Ranking nanobody variants against a peptidylprolyl isomerase

Our target was a peptidylprolyl isomerase from Imperialibacter. The site of interest spanned several strands, neighbouring loops and a little helix, and it mixed hydrophobic with charged side chains.

Here is the target: MLTVQKEHIISLRYTMKDDQGVLLEDRMSGRPVEFLYGSGEILPELEANLSGMVPGDVANLNFSTELGNSLVSYFFEVVVEDVRKATESEIANGRPEGAKENTDCGPECECW

And here is the starting nanobody: EVQLVESGGGLVQPGGSLRLSCAASGFTIGNFAMSWVRQAPGKGLEWIGTITVFGTTFYNPSLKSLVTISRDNSKNTLYLQMNSLRAEDTATYYCAASRPKIGLNKDGNYDYWGQGTTVTVSS

Folding the sequences together gives this model.
């Protein structure tokens, strides 16, 4: 069973709320969001909280980060759906290959 | 060639409103996290806000009630609406693009920058 760690591709589902409970993003349904762990694709505080998790793990995460002169808090509910080793090409490029990272684009959006 | 060109700056009275535009060429803005950043005379850069590839907006808490970021992907253009402007909002306003991120891109590590447009708030 692979753990969330450097040089692995993580498939994640999540919700993100601010400190007043306002839903900011909901990526719990549909295709999971894929990213290369350690590449800078996600907030460092979120990445640190995911370290060592395995597929099937669920967590509620709360962390703070500094924006300008303010400390802001975010609440994530996360589900680790999959962890796989990244290929050498994916490590070199810093991102997953062959999958779109933004799968819930609107009708006018050409996903990347 | 990648280019970001801000426009819509100028002189505005205190209490007024202004909408800035950032026209992008050489890339599709919908594939990037797009940010507005400003620099007041003699000050460092101040992050205003970011719109993610998912369309979620994040704002500097000190500015949240005064600004709105939007985009029009069909025109490849990013917008900043500013309301209730004050003398302290006098600054050069820049748009910037960064690779897609999950959540907020707070580090100011942007791949592309515009040249800026100057906003002066004065009686």
């Amino acid at each position: 069973m692979l753990t969330v760690q450097k040089e692995h591709i993580i498939s994640l589902r999540y919700t993100m709320k601010d400190d007043q409970g306002v839903l900011l993003e909901d990526r719990m349904s549909g295709r999971p969001v894929e990213f290369l762990y350690g590449s800078g694709e996600i907030l460092p505080e979120l990445e640190a909280n995911l370290s060592g998790m395995v597929p099937g793990d669920v967590a509620n995460l709360n962390f703070s980060t500094e924006l300008g002169n303010s400390l802001v808090s975010y609440f994530f509910e996360v589900v680790v759906e999959d962890v796989r080793k990244a290929t050498e090409s994916e490590i070199a490029n810093g991102r997953p290959e062959g999958a779109k990272e933004n799968t819930d684009c609107g009708p006018e959006c050409e996903c990347w | 060639e990648v280019q970001l060109v801000e426009s819509g700056g100028g002189l505005v009275q205190p209490g007024g409103s202004l909408r800035l535009s950032c026209a992008a060429s050489g890339f599709t803005i919908g594939n990037f996290a797009m940010s507005w950043v400003r620099q007041a005379p003699g000050k460092g850069l101040e992050w205003i806000g970011t719109i993610t590839v998912f369309g979620t907006t994040f704002y500097n808490p000190s500015l949240k009630s005064l600004v709105t970021i939007s985009r029009d992907n069909s025109k490849n253009t990013l917008y900043l609406q500013m309301n209730s402007l004050r003398a302290e909002d006098t600054a050069t306003y820049y748009c910037a693009a960064s690779r897609p991120k999950i959540g907020l891109n707070k580090d100011g590590n942007y791949d592309y920058w515009g040249q800026g447009t100057t906003v002066t708030v004065s009686s």

Residues are numbered sequentially along each chain, with no antibody scheme. Every structure, and every gain, loss or tie, was a computational estimate and not a measurement. Each design was built on the best so far, the incumbent. At the outset, the nanobody could not be placed reliably on the target.

1. Probably, p.Phe54Val left the binder holding the target less tightly, according to the prediction. It replaced an aromatic ring in CDR2 with a small branched side chain. Neither version had a dependable pose, so contacts could not explain the loss. The starting sequence remained the incumbent.

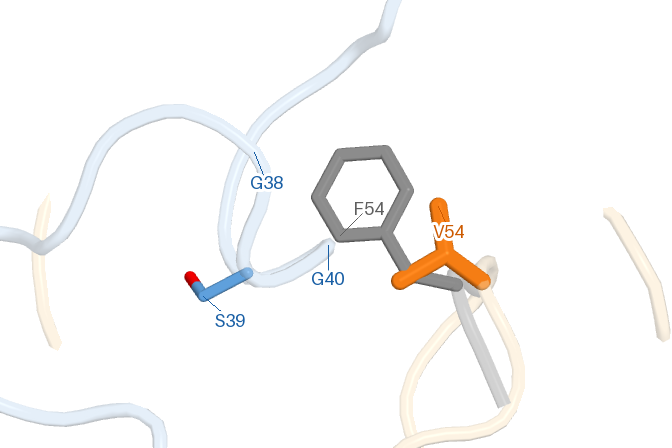
Here is p.Phe54Val near target Gly38, Ser39 and Gly40, with the old binder laid onto the new pose, the old side chain gray, the new one orange and target residues blue. Each close-up shows one of several predicted models, with close polar atoms joined by dashes; a bond that most other predictions lack is treated as absent in the text.

2. Adding p.Leu104Pro was predicted to make binding far tighter. The nanobody now had a credible pose, with this CDR3 proline resting against target Leu43 and Leu67. Proline restricts the backbone and offers a compact nonpolar ring, so it may have both shaped the loop and suited those leucines. This became the incumbent.

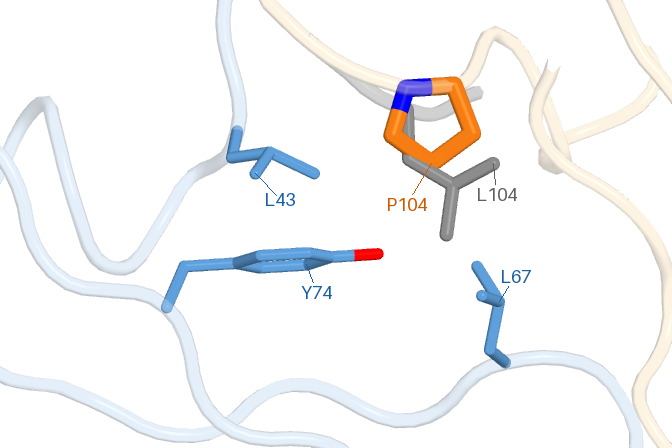
The p.Leu104Pro change appears with target Leu43, Leu67 and Tyr74.

3. With p.Thr28Asn, the modelled binder gripped the target about the same. The CDR1 threonine had only grazed target Asn102 and Cys105, and asparagine found no lasting contact, so apparently little was at stake here. The change was not kept.

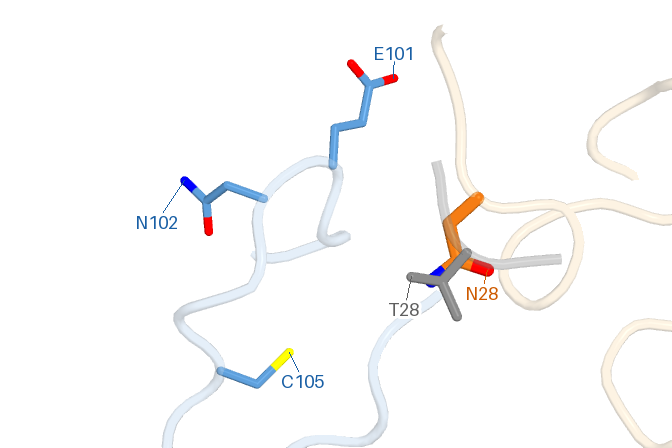
This view shows p.Thr28Asn with target Glu101, Asn102 and Cys105.

4. The changes p.Phe27Trp/p.Phe58Tyr/p.Tyr59Phe left the binder with a weaker predicted hold. In CDR1, Trp27 brushed target Asp104, where phenylalanine had lacked a partner. In CDR2, position 58 still lay against target Met16 and Tyr74, and position 59 still skimmed target Leu67. But the pose shifted, and binder Phe54 came away from target Val33. No single change could be blamed, and the incumbent stayed.

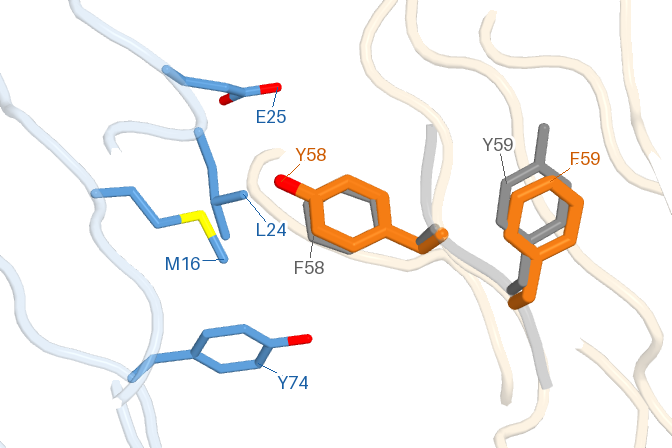
We see p.Phe58Tyr/p.Tyr59Phe beside target Met16, Leu24, Glu25 and Tyr74.

5. Adding p.Asn31Tyr/p.Phe32Tyr/p.Pro100Val was expected to tighten binding. In CDR1, position 31 traded target Asn102 for Trp112, while position 32 still had no regular partner. In CDR3, Val100 packed against target Glu41, which proline had only brushed. The pose shifted, and binder Lys101 gave up a hydrogen bond to target Gly40 and packing on Glu41, gaining contact with Val33 and hydrogen bonds to the backbones of Glu34 and Glu41. That reseating may have been the benefit. All three changes were carried forward.

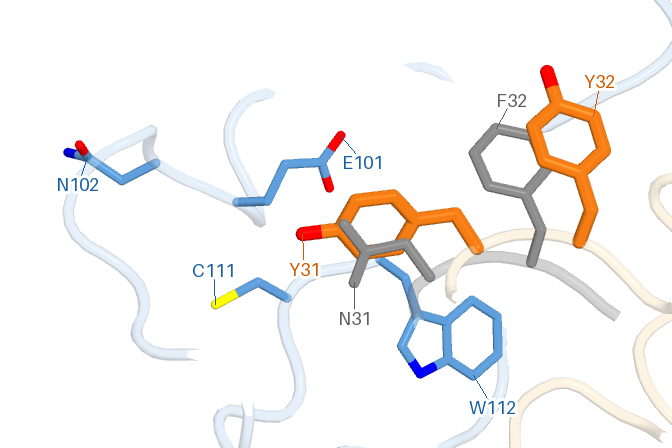
Here p.Asn31Tyr/p.Phe32Tyr is drawn with target Glu101, Asn102, Cys111 and Trp112.

6. With p.Tyr31Asp/p.Thr56Ile/p.Arg99Tyr, the binder was predicted to grip worse. Asp31 let go of target Trp112. Ile56 in CDR2 still touched target Glu25 but, lacking a hydroxyl, lost the hydrogen bonds to it and to the Leu24 backbone. Binder Thr52 lost its bond to Glu25 too. Tyr99 in CDR3 lay against target Arg95 without arginine's like charge, but any relief was apparently outweighed. The incumbent stood.

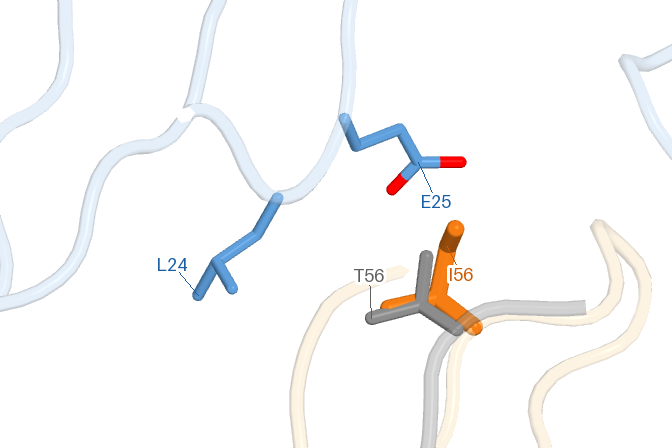
The p.Thr56Ile change is shown beside target Leu24 and Glu25.

7. Probably, p.Tyr31Asn/p.Val100Gly/p.Lys106Gln left the modelled binder holding on more tightly. Position 31 moved from target Trp112 to Cys111, and Gly100 merely skimmed target Gly40 and Glu41. In CDR3, Gln106 gave up lysine's packing on target Thr65 and Glu66, kept the Leu67 contact and the hydrogen bond to the Glu66 backbone, and added one to the Gly68 backbone. A neutral amide may have suited that stretch of backbone, though its effect was not isolated. This became the incumbent.

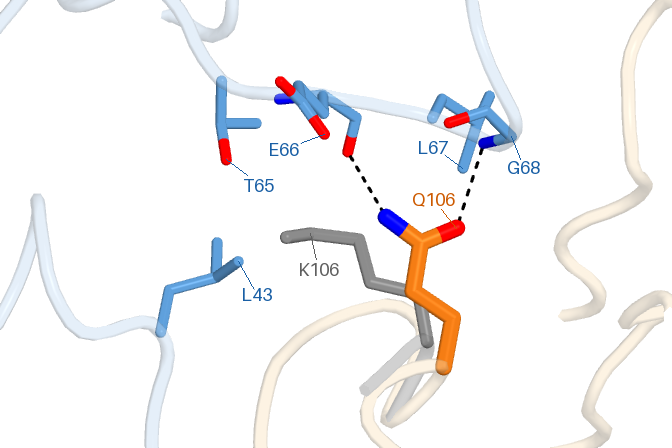
This is p.Lys106Gln with target Leu43, Thr65, Glu66, Leu67 and Gly68.

8. Adding p.Phe58Arg/p.Tyr59Trp/p.Gly100His made computed binding far weaker. Binder Phe58 had covered target Met16, Leu67 and Tyr74, whereas arginine scarcely reached Leu24. Trp59 lost a faint contact with target Leu67, and His100 leaned on target Ile42. As the pose shifted, binder Phe54 left target Trp112, and binder Ile102 lost its backbone bond to target Glu41. Putting a charge at a hydrophobic patch was a plausible cause. Nothing was kept.

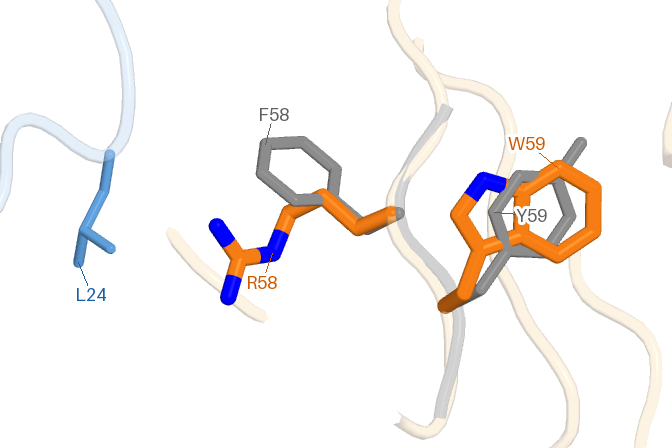
Here is p.Phe58Arg/p.Tyr59Trp near target Leu24, with the old binder laid onto the new pose.

9. With p.Lys101Asn, the binder's predicted grip was worse. Asparagine preserved this CDR3 position's contact with target Val33 and its backbone bond to Glu41. However, the salt bridge to Glu41 became an ordinary hydrogen bond, the bond to the target's Glu34 backbone vanished, and binder Phe54 left target Trp112. Lysine's reach and charge seemed to matter, and it stayed.

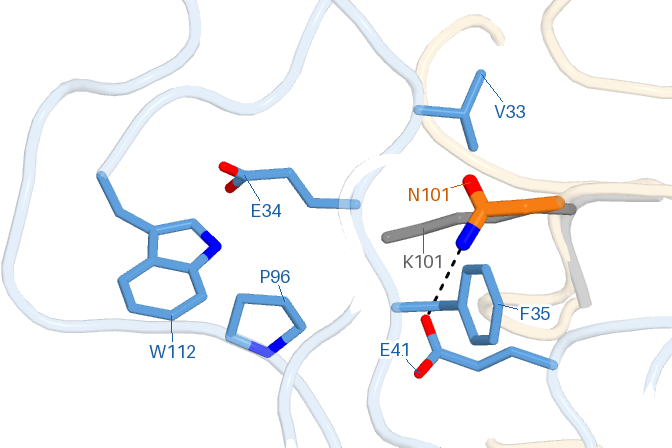
We see p.Lys101Asn among target Val33, Glu34, Glu41 and Trp112.

10. The changes p.Thr52Asn/p.Phe58Trp/p.Gly100Glu left the binder far less tightly bound in the prediction. Asn52 in CDR2 kept the hydrogen bond to target Glu25. Trp58 held target Met16 and Tyr74 but exchanged Leu67 for Leu24, and Glu100 pressed against target Glu41, acid against acid. Binder Thr56 lost its bond to target Leu24, and binder Phe54 its contact with target Trp112. Repulsion and extra bulk may both have contributed. The incumbent remained.

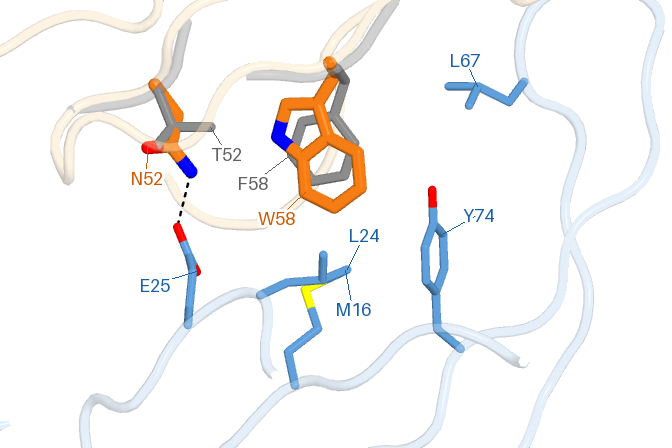
This view shows p.Thr52Asn/p.Phe58Trp with target Met16, Leu24, Glu25, Leu67 and Tyr74.

11. Adding p.Arg99Lys was expected to make little difference to binding. Arginine had sat against the like-charged target Arg95, while lysine lay against target Glu41. That sounds favorable, but binder Phe54 left target Trp112, and binder Gln106 lost its bond to the target's Glu66 backbone. The effects perhaps cancelled, and arginine stayed.

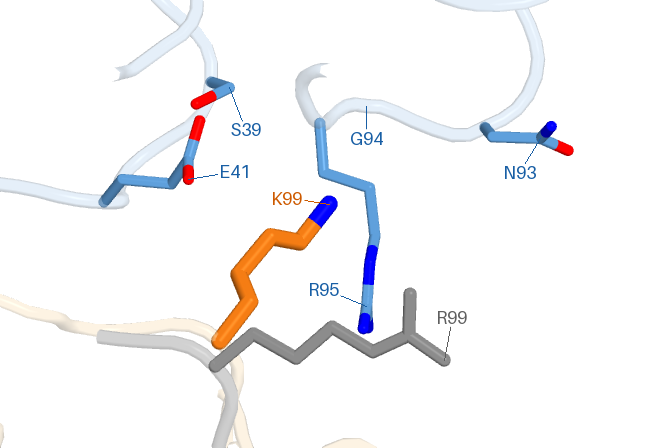
The p.Arg99Lys change appears with target Ser39, Glu41 and Arg95.

12. With p.Asn31Gln/p.Arg99Trp/p.Gly100Tyr, the modelled grip was about the same. Position 31 moved from target Cys111 to Thr103. Trp99 packed on target Arg95 and Glu41, hydrogen bonding to the latter. Tyr100 covered target Gly40, Glu41 and Ile42 and bonded to the Leu43 backbone. Meanwhile, binder Lys101 and Ile102 lost bonds to the backbones of target Glu34 and Glu41, respectively. New contacts seemed to come at the price of old ones, and the incumbent stood.

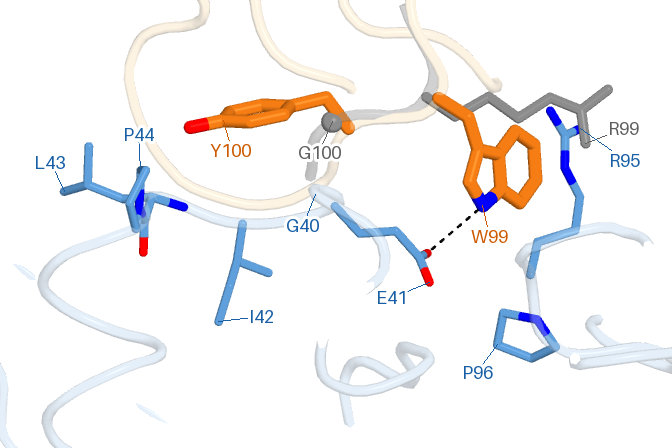
Here is p.Arg99Trp/p.Gly100Tyr with target Gly40, Glu41, Ile42, Leu43 and Arg95.

13. Probably, p.Phe58Ile/p.Lys101Phe/p.Ile102Tyr left the computed complex far looser. Ile102 in CDR3 had nestled among target Tyr14, Ile42, Leu46 and Phe76, pairing its backbone with Glu41 and Leu43. Tyrosine lost that pairing, instead bonding to target Tyr14 and touching Met16, Ile42 and Leu43. Phe101 added packing but forfeited the salt bridge, and Ile58 only grazed the patch that phenylalanine had covered. The pose shifted, and new framework contacts with target Asn69 and Ser70 apparently could not offset these losses and others in CDR2. None of this was kept.

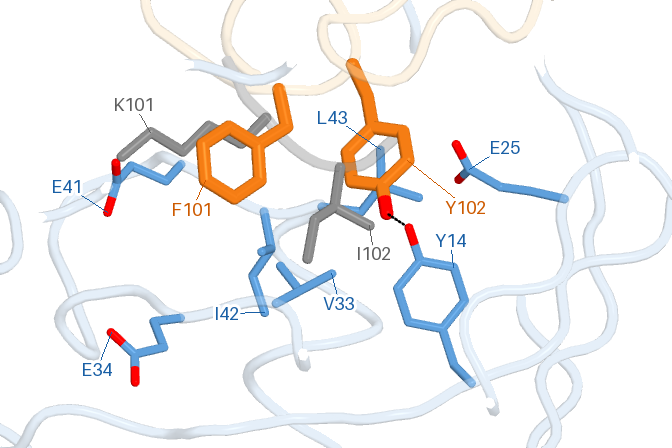
We see p.Lys101Phe/p.Ile102Tyr near target Tyr14, Val33, Glu41, Ile42 and Leu43, with the old binder laid onto the new pose.

14. Adding p.Asn31Asp/p.Tyr59His/p.Pro104Tyr was predicted to weaken binding. Asp31 left target Cys111 and just reached Arg95, while His59 remained marginal at target Leu67. Tyr104, despite its size, only brushed target Leu43 and Leu67, where proline had fitted closely. Other contacts reshuffled, with binder Thr56 losing its bond to target Leu24. Given the second design, losing proline was a likely contributor. The incumbent stayed.

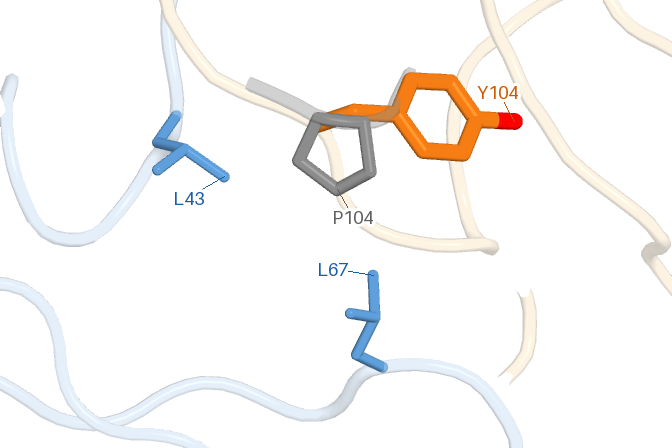
The p.Pro104Tyr change is drawn beside target Leu43 and Leu67.

15. With p.Thr52Glu/p.Phe54Tyr/p.Phe58Arg, the binder was expected to grip far worse. No reliable pose remained, so we had only the old contacts to reason from. Binder Thr52 had bonded to target Glu25, which glutamate might repel. Binder Phe54 had sat among target Glu25, Arg27, Val33 and Trp112, and arginine again replaced the hydrophobic ring at 58. These changes were dropped.

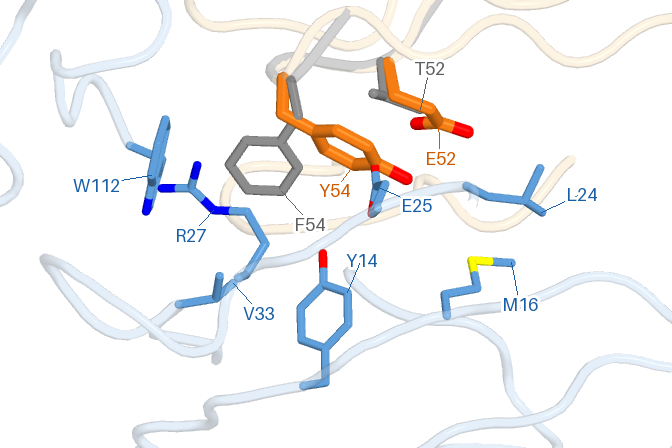
Here is p.Thr52Glu/p.Phe54Tyr near target Glu25, Arg27, Val33 and Trp112, with the variant laid onto the earlier pose.

16. The changes p.Asn31Met/p.Thr56Trp/p.Arg99Glu left the binder holding less tightly in the prediction. The pose was different altogether. Position 31 went from target Cys111 to a largely hydrophobic cluster including Leu43, Leu46 and Phe76, and position 99 from target Arg95 to Leu67. Trp56 lay against target Arg27, Val33 and Asn102, without threonine's hydrogen bonds. Losing those may have helped unseat the binder. The incumbent remained.

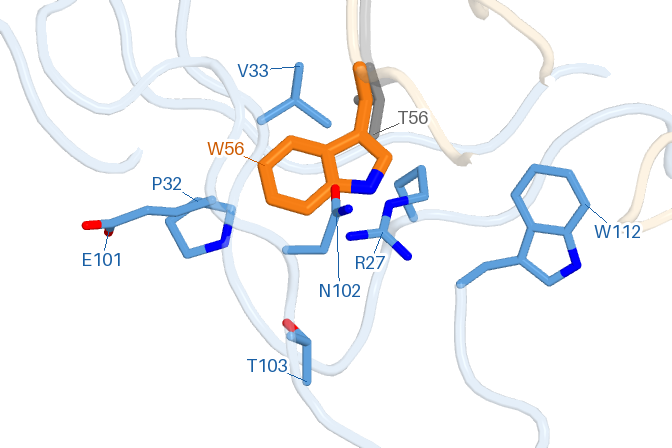
This shows p.Thr56Trp near target Arg27, Val33 and Asn102, with the old binder laid onto the new pose.

17. Adding p.Asn31Ile made essentially no difference to computed binding. Isoleucine lost the contact with target Cys111, and binder Arg99 moved its packing from target Arg95 to Glu41. The CDR1 contact therefore looked dispensable. The change was not carried forward.

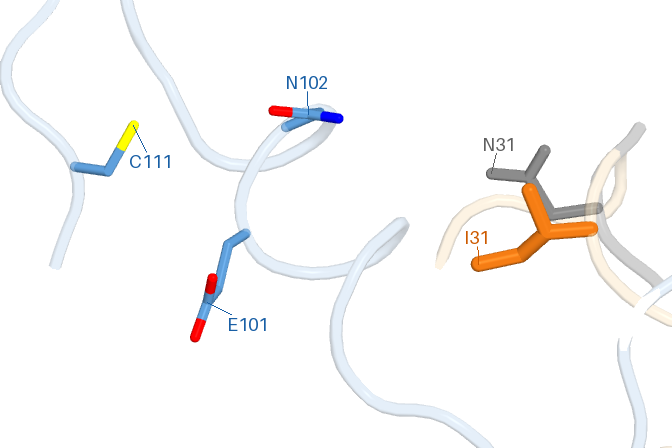
The p.Asn31Ile change appears with target Glu101, Asn102 and Cys111.

The best overall was the seventh design, which ranked far above the start and had a confidently predicted interface. Its net changes were p.Phe32Tyr/p.Pro100Gly/p.Leu104Pro/p.Lys106Gln.

Here is its sequence: EVQLVESGGGLVQPGGSLRLSCAASGFTIGNYAMSWVRQAPGKGLEWIGTITVFGTTFYNPSLKSLVTISRDNSKNTLYLQMNSLRAEDTATYYCAASRGKIGPNQDGNYDYWGQGTTVTVSS

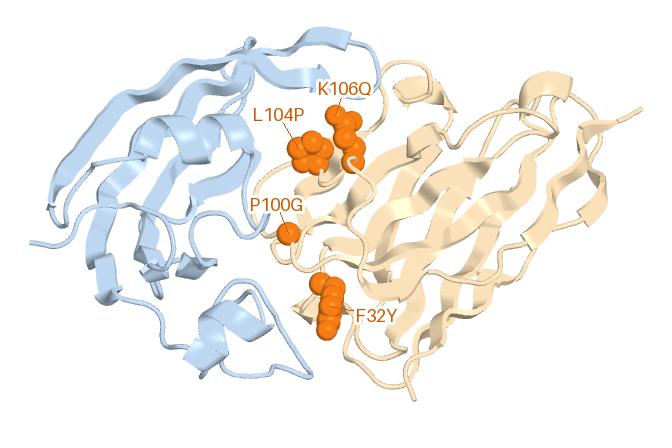
The whole final complex shows the target in pale blue and the binder in pale orange, with side chains that differ from the start as orange spheres.

So what did this target want from a binder? In CDR3, the predictions favored proline at 104 against target Leu43 and Leu67, and a long, positive lysine at 101 for target Glu41. Single changes supported both. On evidence from combined changes, they also favored isoleucine at 102, with its side chain in a hydrophobic pocket and its backbone paired to the target's, and glutamine at 106 for bonding to target backbone.

In CDR2, they favored small hydroxyl side chains at 52 and 56 around target Glu25, and phenylalanines at 54, near target Val33, and at 58, over target Met16, Leu67 and Tyr74. Binder positions 28, 31 and 99 looked more forgiving. The things to avoid, as far as combined changes could tell us, were arginine at 58, acids facing target Glu25 or Glu41, and bulky rings at 56, 102 or 104.